# Shaping a minibinder against a HutD-family protein

The site on this HutD-family protein from Luteipulveratus halotolerans posed a problem of mixed chemistry. Its strands and loops placed small apolar side chains and exposed backbone among charged residues, so a binder had to cover the greasy patches without leaving polar groups stripped of water and unpaired.

Target sequence: MDVTTVLRYDELLAAPWRNGLGTTREVASSPGEGEFHWRVSIAEIVAAAGFSAFEGVDRTLTMIDGDELRLDVAGAEHRLRVGDAARFDGEAAVEGTPVGGRVLALNLMNRRGRTTGSAQVVHLAAGDTLDADLVCALGPVELGDGVRLAAFDCALLDGPVRARSGGQVVRIDIAADSQVRS

Starting minibinder, 70 residues: MLTKEETQELAMKYMLLLFEAIEAKDEELAEKLMKEMVEKFGGRYREIFGGMTYEELVKYMKRAFPDFFK

Structure prediction before any mutation:
Amino acid sequence: MDVTTVLRYDELLAAPWRNGLGTTREVASSPGEGEFHWRVSIAEIVAAAGFSAFEGVDRTLTMIDGDELRLDVAGAEHRLRVGDAARFDGEAAVEGTPVGGRVLALNLMNRRGRTTGSAQVVHLAAGDTLDADLVCALGPVELGDGVRLAAFDCALLDGPVRARSGGQVVRIDIAADSQVRS
Amino acid sequence: MLTKEETQELAMKYMLLLFEAIEAKDEELAEKLMKEMVEKFGGRYREIFGGMTYEELVKYMKRAFPDFFK
């Protein structure tokens, strides 16, 4: 019932996009071998760029830093500021355009038919209980027994944790689809 | 001595070279690059790559960076 893994933003494995227009940082993915059932990453986007398409996944993209991210999802425009999210099929044609400088976006992928998920900004007060699968800090926050997160640090949680300070986070919740039981 | 920013830039260059080696199925180069990254960067690179076989590396990279393998 505590923070099980702290994933510091500046220590995440990061790869620049081949087009030079951004980077991807790997945060975490579902355990096991084979294809992921869910995956969380952070994208840094410095100029207008197309997103790769992924068959069989649902995407939830939450803006976590910067002024504005304009998304064109299959011709429909979304304008995101910090805390705003867009949901779209992984197969969709998507282009993202940062406005006012580079942006950071938290990306959640769920394998359709295996998992579903959500990402939601929550405003913690000291003493609040947070019961999520993963948290991404938007600013300084202290959780559980002395775990201090700076902006964009993430943590994997196993059961409820207590906030020891106020702060804003994106909580990620992941559920297995109920189509199969054993 | 490299700054934190210069270290990140170098690590990203190595990551691109690693992707290219995996795409070319150049097992020897991929393992060499992985070992160099563990030695040069430590930290999370050592935690993840340390002790991986080529097969484990390819599986990990495809899961962690699926955009790069399309």
């Amino acid at each position: 019932m505590d923070v099980t893994t702290v994933l510091r933003y500046d220590e995440l494995l990061a790869a620049p996009w081949r087009n030079g227009l951004g980077t991807t940082r790997e945060v975490a993915s579902s355990p096991g071998e084979g294809e992921f059932h869910w995956r969380v990453s952070i994208a840094e986007i410095v100029a207008a760029a197309g997103f790769s398409a992924f068959e069989g996944v649902d995407r939830t993209l939450t803006m976590i830093d910067g002024d504005e991210l304009r998304l064109d999802v299959a011709g429909a425009e979304h304008r995101l500021r910090v805390g705003d999210a867009a949901r779209f099929d992984g197969e969709a044609a998507v282009e993202g355009t940062p406005v006012g400088g580079r942006v950071l976006a938290l990306n959640l992928m769920n394998r359709r038919g295996r998992t579903t998920g959500s990402a939601q900004v929550v405003h913690l007060a000291a003493g609040d209980t947070l019961d999520a699968d993963l948290v991404c800090a938007l600013g300084p926050v202290e959780l559980g027994d002395g775990v201090r997160l700076a902006a964009f640090d993430c943590a994997l949680l196993d059961g409820p944790v207590r906030a020891r300070s106020g702060g804003q986070v994106v909580r990620i919740d992941i559920a297995a689809d109920s189509q199969v039981r054993s | 001595m490299l700054t934190k920013e210069e270290t990140q830039e170098l690590a990203m260059k190595y990551m691109l070279l690693l992707f290219e080696a995996i795409e070319a199925k150049d097992e020897e180069l991929a393992e060499k690059l992985m070992k160099e990254m563990v030695e040069k960067f430590g930290g999370r690179y050592r935690e993840i790559f340390g002790g991986m076989t080529y097969e484990e590396l390819v599986k990990y990279m495809k899961r962690a960076f699926p955009d790069f393998f399309k």

All structures and binding outcomes described here were computed, and none was measured. A script chose the changes, and each variant was built on and compared with the working design, meaning the best one up to that point.

## P66→I

Binder P66, in the loop after helix 4, rested against target R39 and F54. Changing it to isoleucine was predicted to be severely damaging. I66 kept F54 but lost R39, and binder M12, R44 and Y60 also lost contacts. Proline restricts its own backbone, so it may have held the loop in a shape on which the wider interface depended.

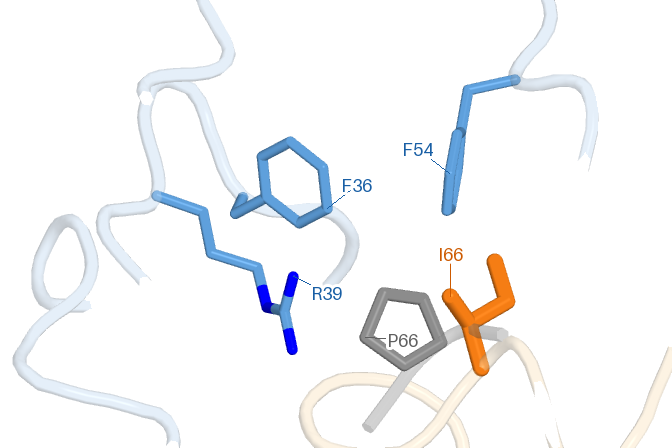
P66→I, with the old side chain in gray, the new one in orange, and target F36, R39 and F54 in blue. These views use one predicted model apiece and draw its polar contacts as dashes; only those that persist from model to model count as bonds in the text.

## R63→Y and F68→N

On binder helix 4, R63 hydrogen-bonded to target S29 and the backbone of S30, G32 and G34, and lay against F36. In the binder's loop, F68 covered target A15 and P16 while its backbone bonded to R18. Together, the changes were predicted to be deleterious.

Y63 retained S29 and F36 but gave up the bonds to the target backbone. N68 kept the R18 bond and traded its apolar contacts for a hydrogen bond to the P16 backbone. Losing either arginine's array of donors or the phenyl ring could explain the result.

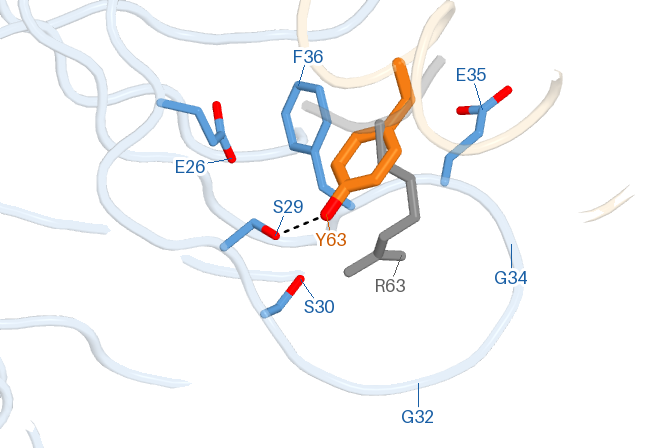
R63→Y beside target S29, S30, G32, G34 and F36.

## Y45→A

Y45, on binder helix 3, leaned on target L13. Cutting it back to alanine was predicted to be neutral, and the change was not kept. A45 scarcely reached L13, and binder Y60 lost touch with it too. Binder I48, F49 and F65 still surrounded that leucine, which probably made the tyrosine dispensable.

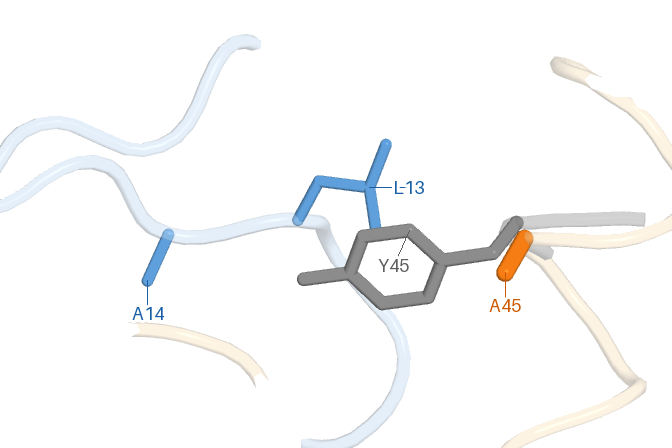
Y45→A with target L13 and A14.

## L16→Y and K70→V

L16 on binder helix 1 touched target P16, while the binder's terminal K70 lay along target F54 and hydrogen-bonded to the A53 backbone. The pair was predicted to be tolerated, without a gain that would replace the working design. Y16 still met P16, whereas V70 only grazed target S52, A53 and F54. The lysine's contacts may have been worth little, as is common at mobile chain ends, although the tyrosine could have offset their loss.

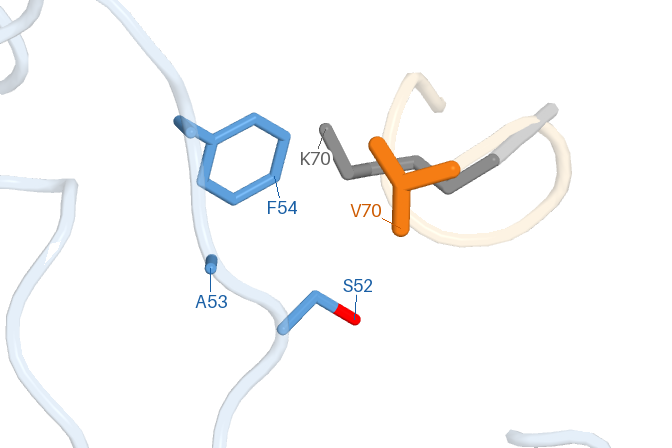
K70→V near target S52, A53 and F54.

## M12→E

From binder helix 1, M12 stretched across target A14, P16 and T23. The prediction for glutamate was neutral, so methionine stayed. E12 held only P16, but binder M15 picked up target A14 and binder F68 reached target T24. These neighbors may have made up for the lost coverage.

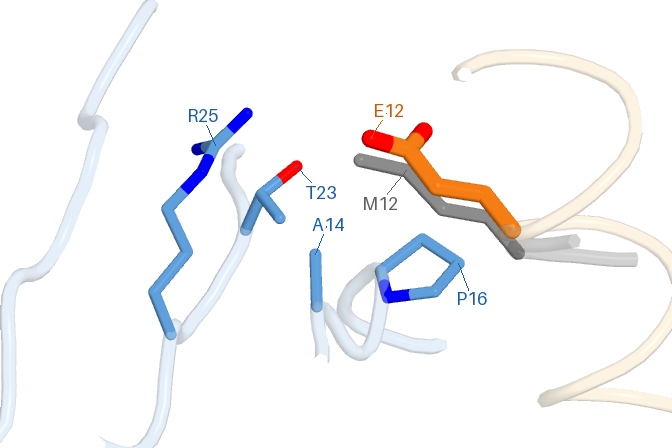
M12→E with target A14, P16, T23 and R25.

## D67→W

D67 in the binder's loop sat against target S52 and F54. Tryptophan here was predicted to be damaging. It lay against target W17 and T24 instead, and the adjacent binder P66 lost target R39. The bulky ring probably disturbed the seating of the loop, and removing a negative charge near that arginine may have added to the cost.

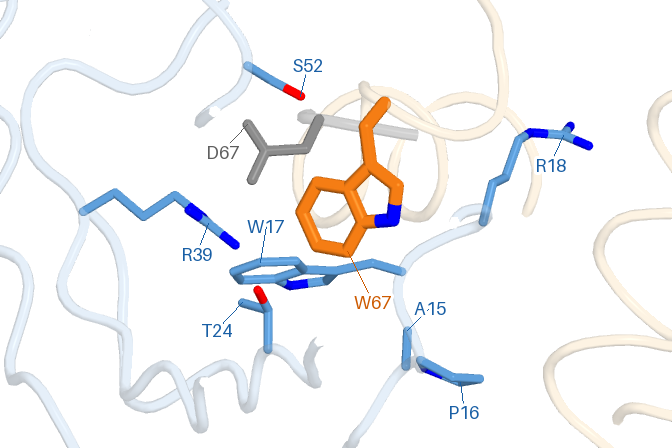
D67→W among target W17, T24, R39 and S52.

## F68→W

Binder F68 laid its ring over target A15 and P16, with a backbone hydrogen bond to R18. Enlarging it to tryptophan was predicted to be advantageous, and this variant became the working design. W68 preserved the backbone bond while its side chain moved onto target W17 and R18. An indole offers a broad face suited to both aromatic and arginine side chains, a plausible source of the gain.

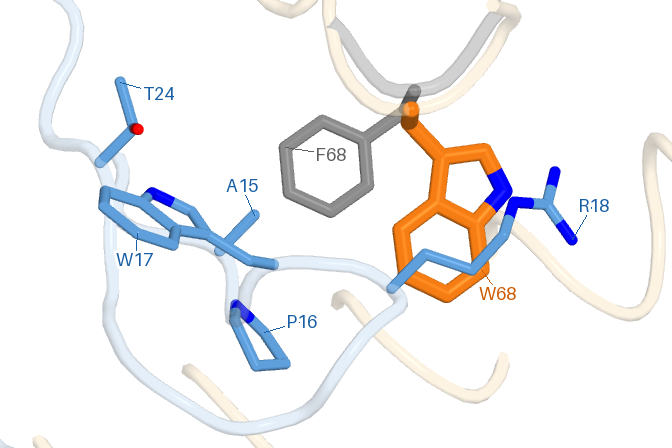
F68→W alongside target A15, P16, W17 and R18.

## W68→E

The newly installed binder W68, in contact with target W17 and R18, was next changed to glutamate. The predicted effect was deleterious, and tryptophan was retained. E68 kept the backbone bond and formed a salt bridge with R18, but the close packing was gone. An exposed ion pair competes with water, and this one apparently could not replace the aromatic surface.

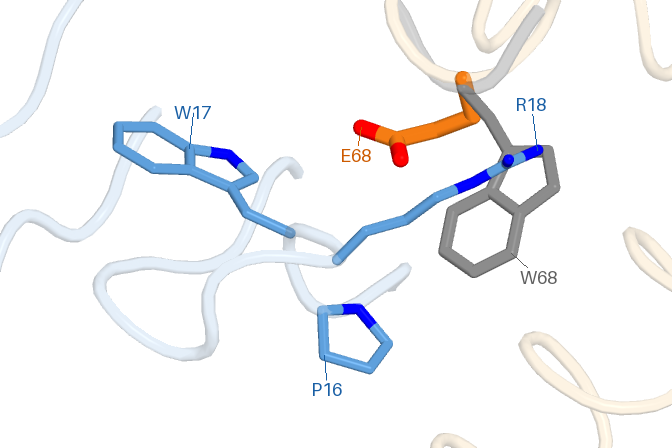
W68→E with target P16, W17 and R18.

## F19→L and Y45→A

F19 on binder helix 1 contacted target A15, and binder Y45 contacted target L13. Shrinking both was predicted to be beneficial, and the two changes joined W68 in the working design.

Neither new side chain did more than brush its former partner. Binder M15 and F65 both gained target A14, while F65 lost target E26 and binder W68 lost target W17. Less bulk may have let the binder settle differently against the strand carrying A14. Y45→A alone had been neutral, but that was before W68 arrived, and F19→L was never tried alone, so the gain belonged to the pair.

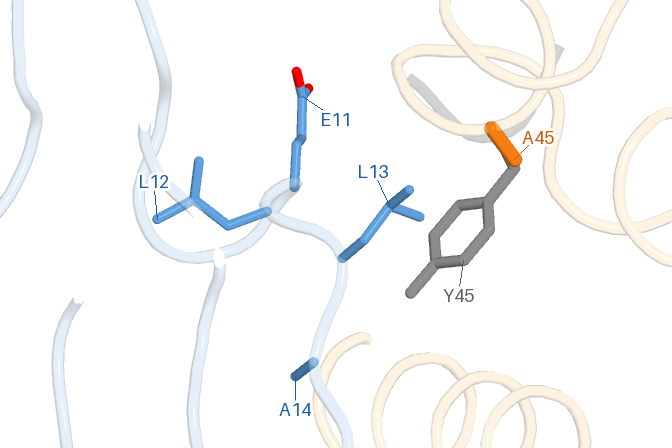
Y45→A near target E11, L12, L13 and A14.

## M12→Q

Binder M12 now spanned target A14, A15, P16 and T23. Glutamine was predicted to be tolerated and was not carried forward. Q12 retained A14 and P16, while binder Q8, Y60 and F65 each shed some packing. As with glutamate, a polar side chain with a flexible aliphatic stem seemed sufficient here.

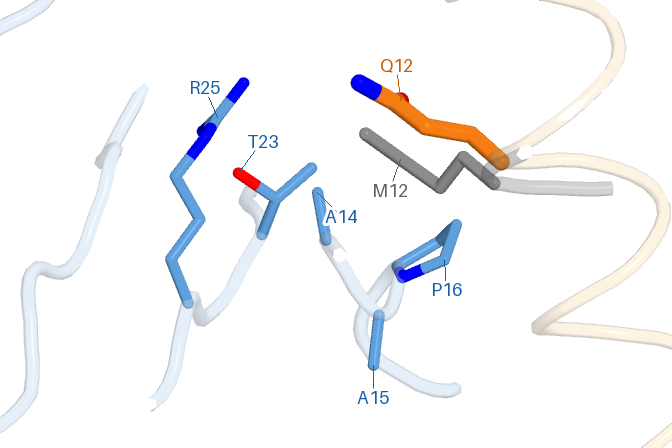
M12→Q beside target A14, A15, P16 and T23.

## A11→N and D67→E

A11 on binder helix 1 had no consistent partner, and binder D67 touched target S52 and F54. This combination came out neutral in the prediction, leaving the working design as it was.

N11 only skimmed target L13 and A14. E67 contacted target T24 and F54 and formed a salt bridge with R39. Binder W68 regained target W17, but binder M12, Y60 and F65 lost contacts along target L13 to A15, so gains and losses may have cancelled.

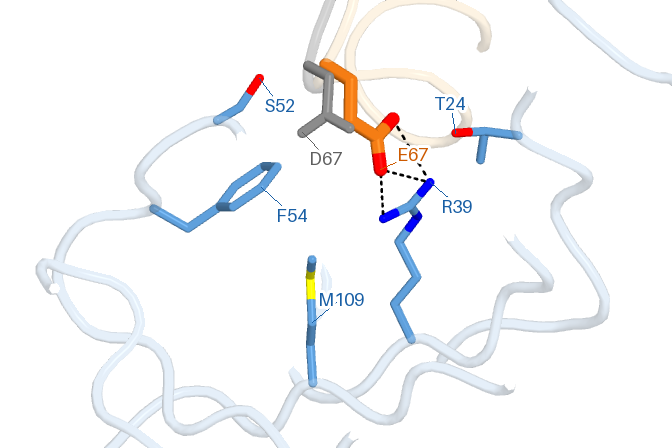
D67→E with target T24, R39, S52 and F54.

## M15→F and P66→M

M15 on binder helix 1 covered target A14 and A15, while binder P66 met target R39 and F54. The double change was predicted to be strongly deleterious.

F15 shifted to target L13, and M66 kept proline's partners while adding target F36. Other binder loop residues gained contacts too, but on helix 1, Q8 lost target D10 and M12 lost target A14. A looser loop, a phenyl ring displacing the helix, or both could have been responsible. The added contacts were a poor guide to the outcome.

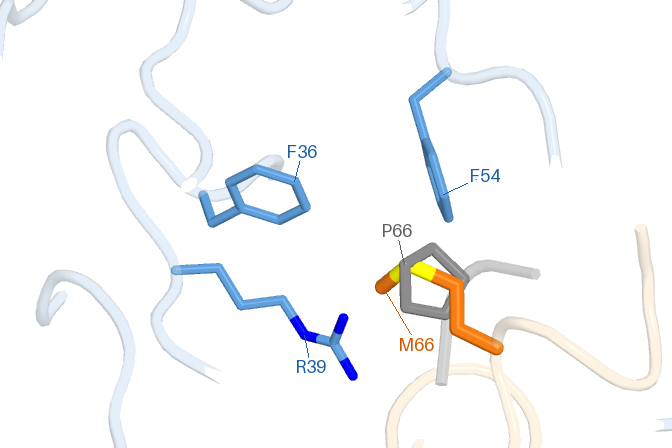
P66→M against target F36, R39 and F54.

## F49→Y and P66→S

F49 on binder helix 3 was part of the cluster around target L13, and binder P66 lay against target R39 and F54. Changing both was predicted to be damaging. Y49 stayed on L13, but S66 hardly reached either of proline's partners. The cluster also rearranged, with binder M37 arriving and I48 and Y60 withdrawing. A small, flexible serine plausibly supported the loop less well, though the tyrosine's added hydroxyl could also have contributed.

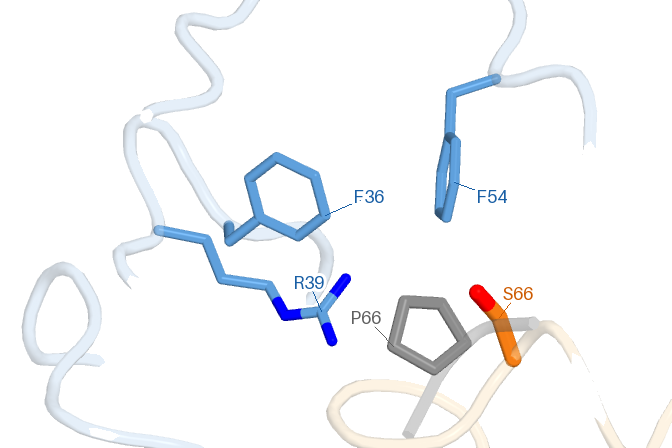
P66→S near target F36, R39 and F54.

## Y60→I and P66→E

Y60 on binder helix 4 touched target L13, and it was changed along with binder P66, the partner of target R39 and F54. The variant was predicted to be severely damaging. It could not be placed reliably on the target, so its contacts offered no explanation. The outcome fitted a need for proline at position 66 without separating that from the loss of Y60.

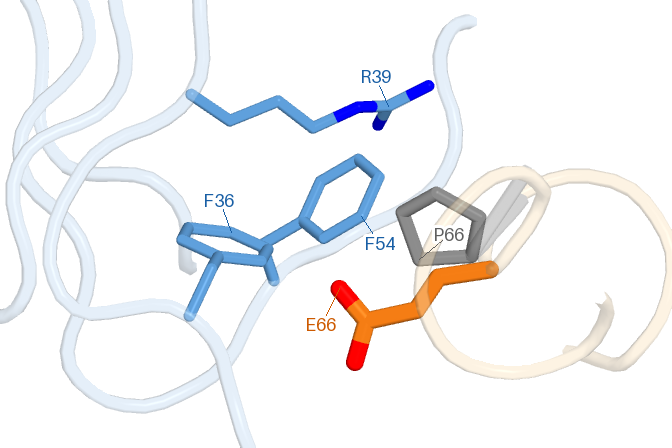
P66→E with target F36, R39 and F54.

## Q8→N

Q8 on binder helix 1 lay against target D10 and hydrogen-bonded to its backbone. Shortening it to asparagine was predicted to be deleterious. N8 lost the bond and made only glancing contact with D10, while the rest of the interface held. Both side chains end in an amide, so the likely issue was reach, with asparagine a methylene too short.

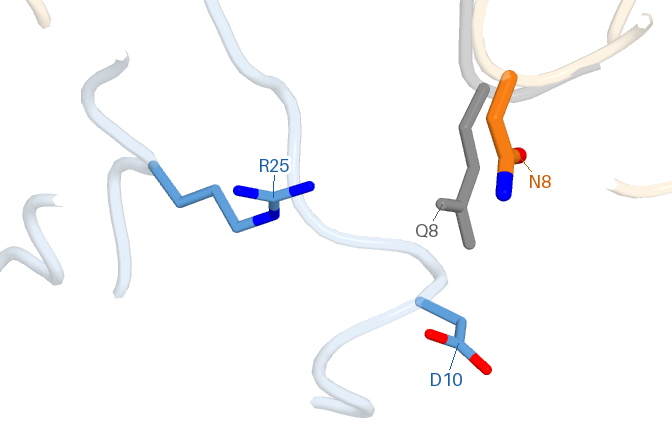
Q8→N beside target D10 and R25.

## D67→E

Binder D67, against target S52 and F54, was this time lengthened on its own. The change was predicted to be neutral, and aspartate remained. E67 kept both partners and added target T24, a salt bridge to R39 and a bond from its own backbone to S52. Again binder W68 regained target W17, while binder M12, Y60 and F65 lost contacts. Closer engagement of the loop appeared to be paid for elsewhere.

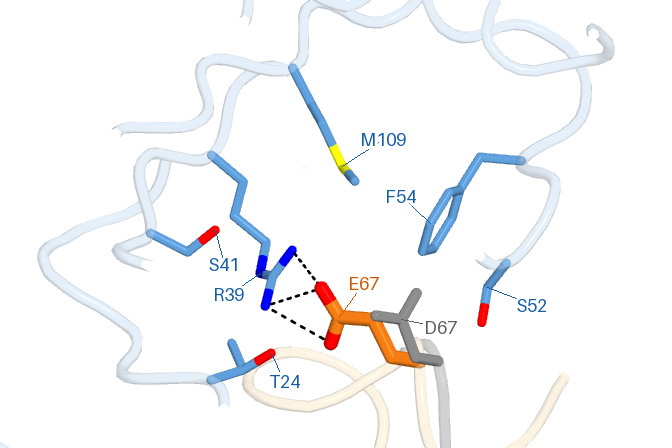
D67→E among target T24, R39, S41, S52 and F54.

## M12→L and F65→M

Binder M12 covered target A14, A15, P16 and T23, and F65 in the binder's loop lay across target L13, A14, A15 and T24. The prediction for this pair was strongly deleterious.

Binder L12 preserved all of methionine's partners, whereas M65 kept only A15 and T24. Binder Q8, Y60 and D67 also lost packing, although R44 and W68 gained contacts. Since position 12 had accepted other changes, loss of the F65 ring was the likelier cause, but no variant isolated it.

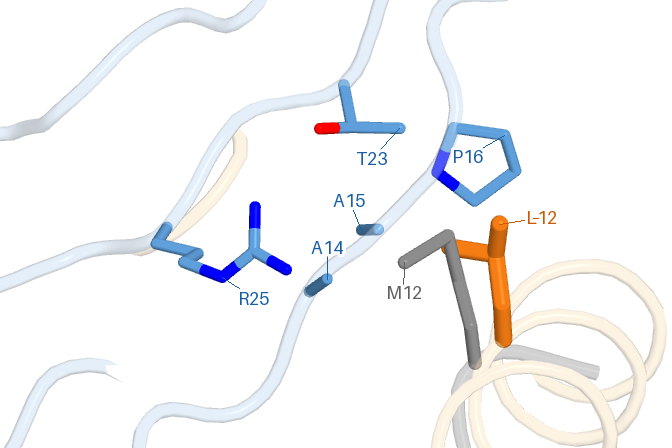
M12→L with target A14, A15, P16 and T23.

## The final design and what the target asks of a binder

The best design overall carried F19→L, Y45→A and F68→W. It was predicted to improve on the starting binder, and its interface was modelled with confidence.

Final sequence: MLTKEETQELAMKYMLLLLEAIEAKDEELAEKLMKEMVEKFGGRAREIFGGMTYEELVKYMKRAFPDWFK

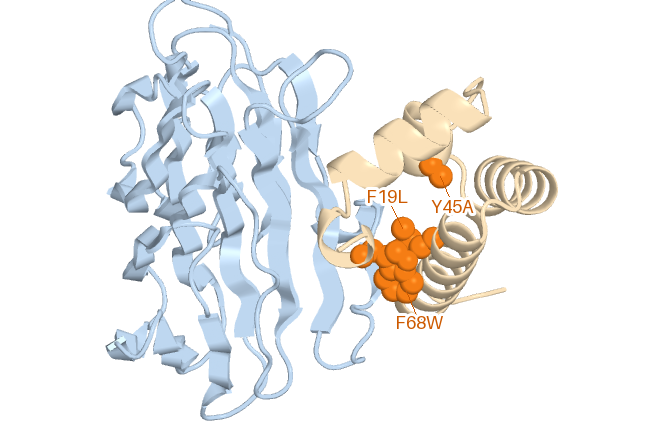
The final complex, with the target in pale blue, the binder in pale orange, and the side chains changed by F19→L, Y45→A and F68→W as orange spheres.

The predictions favored a binder whose terminal loop presented rings to the target. Proline at 66 suited target R39 and F54, and every variant lacking it fared worse. At 68, beside target R18, tryptophan was preferred to phenylalanine and to glutamate. On helix 1, position 8 called for glutamine's reach to the target D10 backbone. Evidence from paired changes also supported keeping binder F65 over target L13 to A15, keeping binder R63 against the backbone of the target's S30 to G34 loop, and using smaller side chains at 19 and 45 together.

Binder position 12 accepted polar side chains, and 16 and 70 tolerated a joint change. Position 67 took either acidic residue but not tryptophan. The predictions argued against replacing the loop proline, shortening the glutamine at 8, or exchanging the aromatic face at 68 for a salt bridge.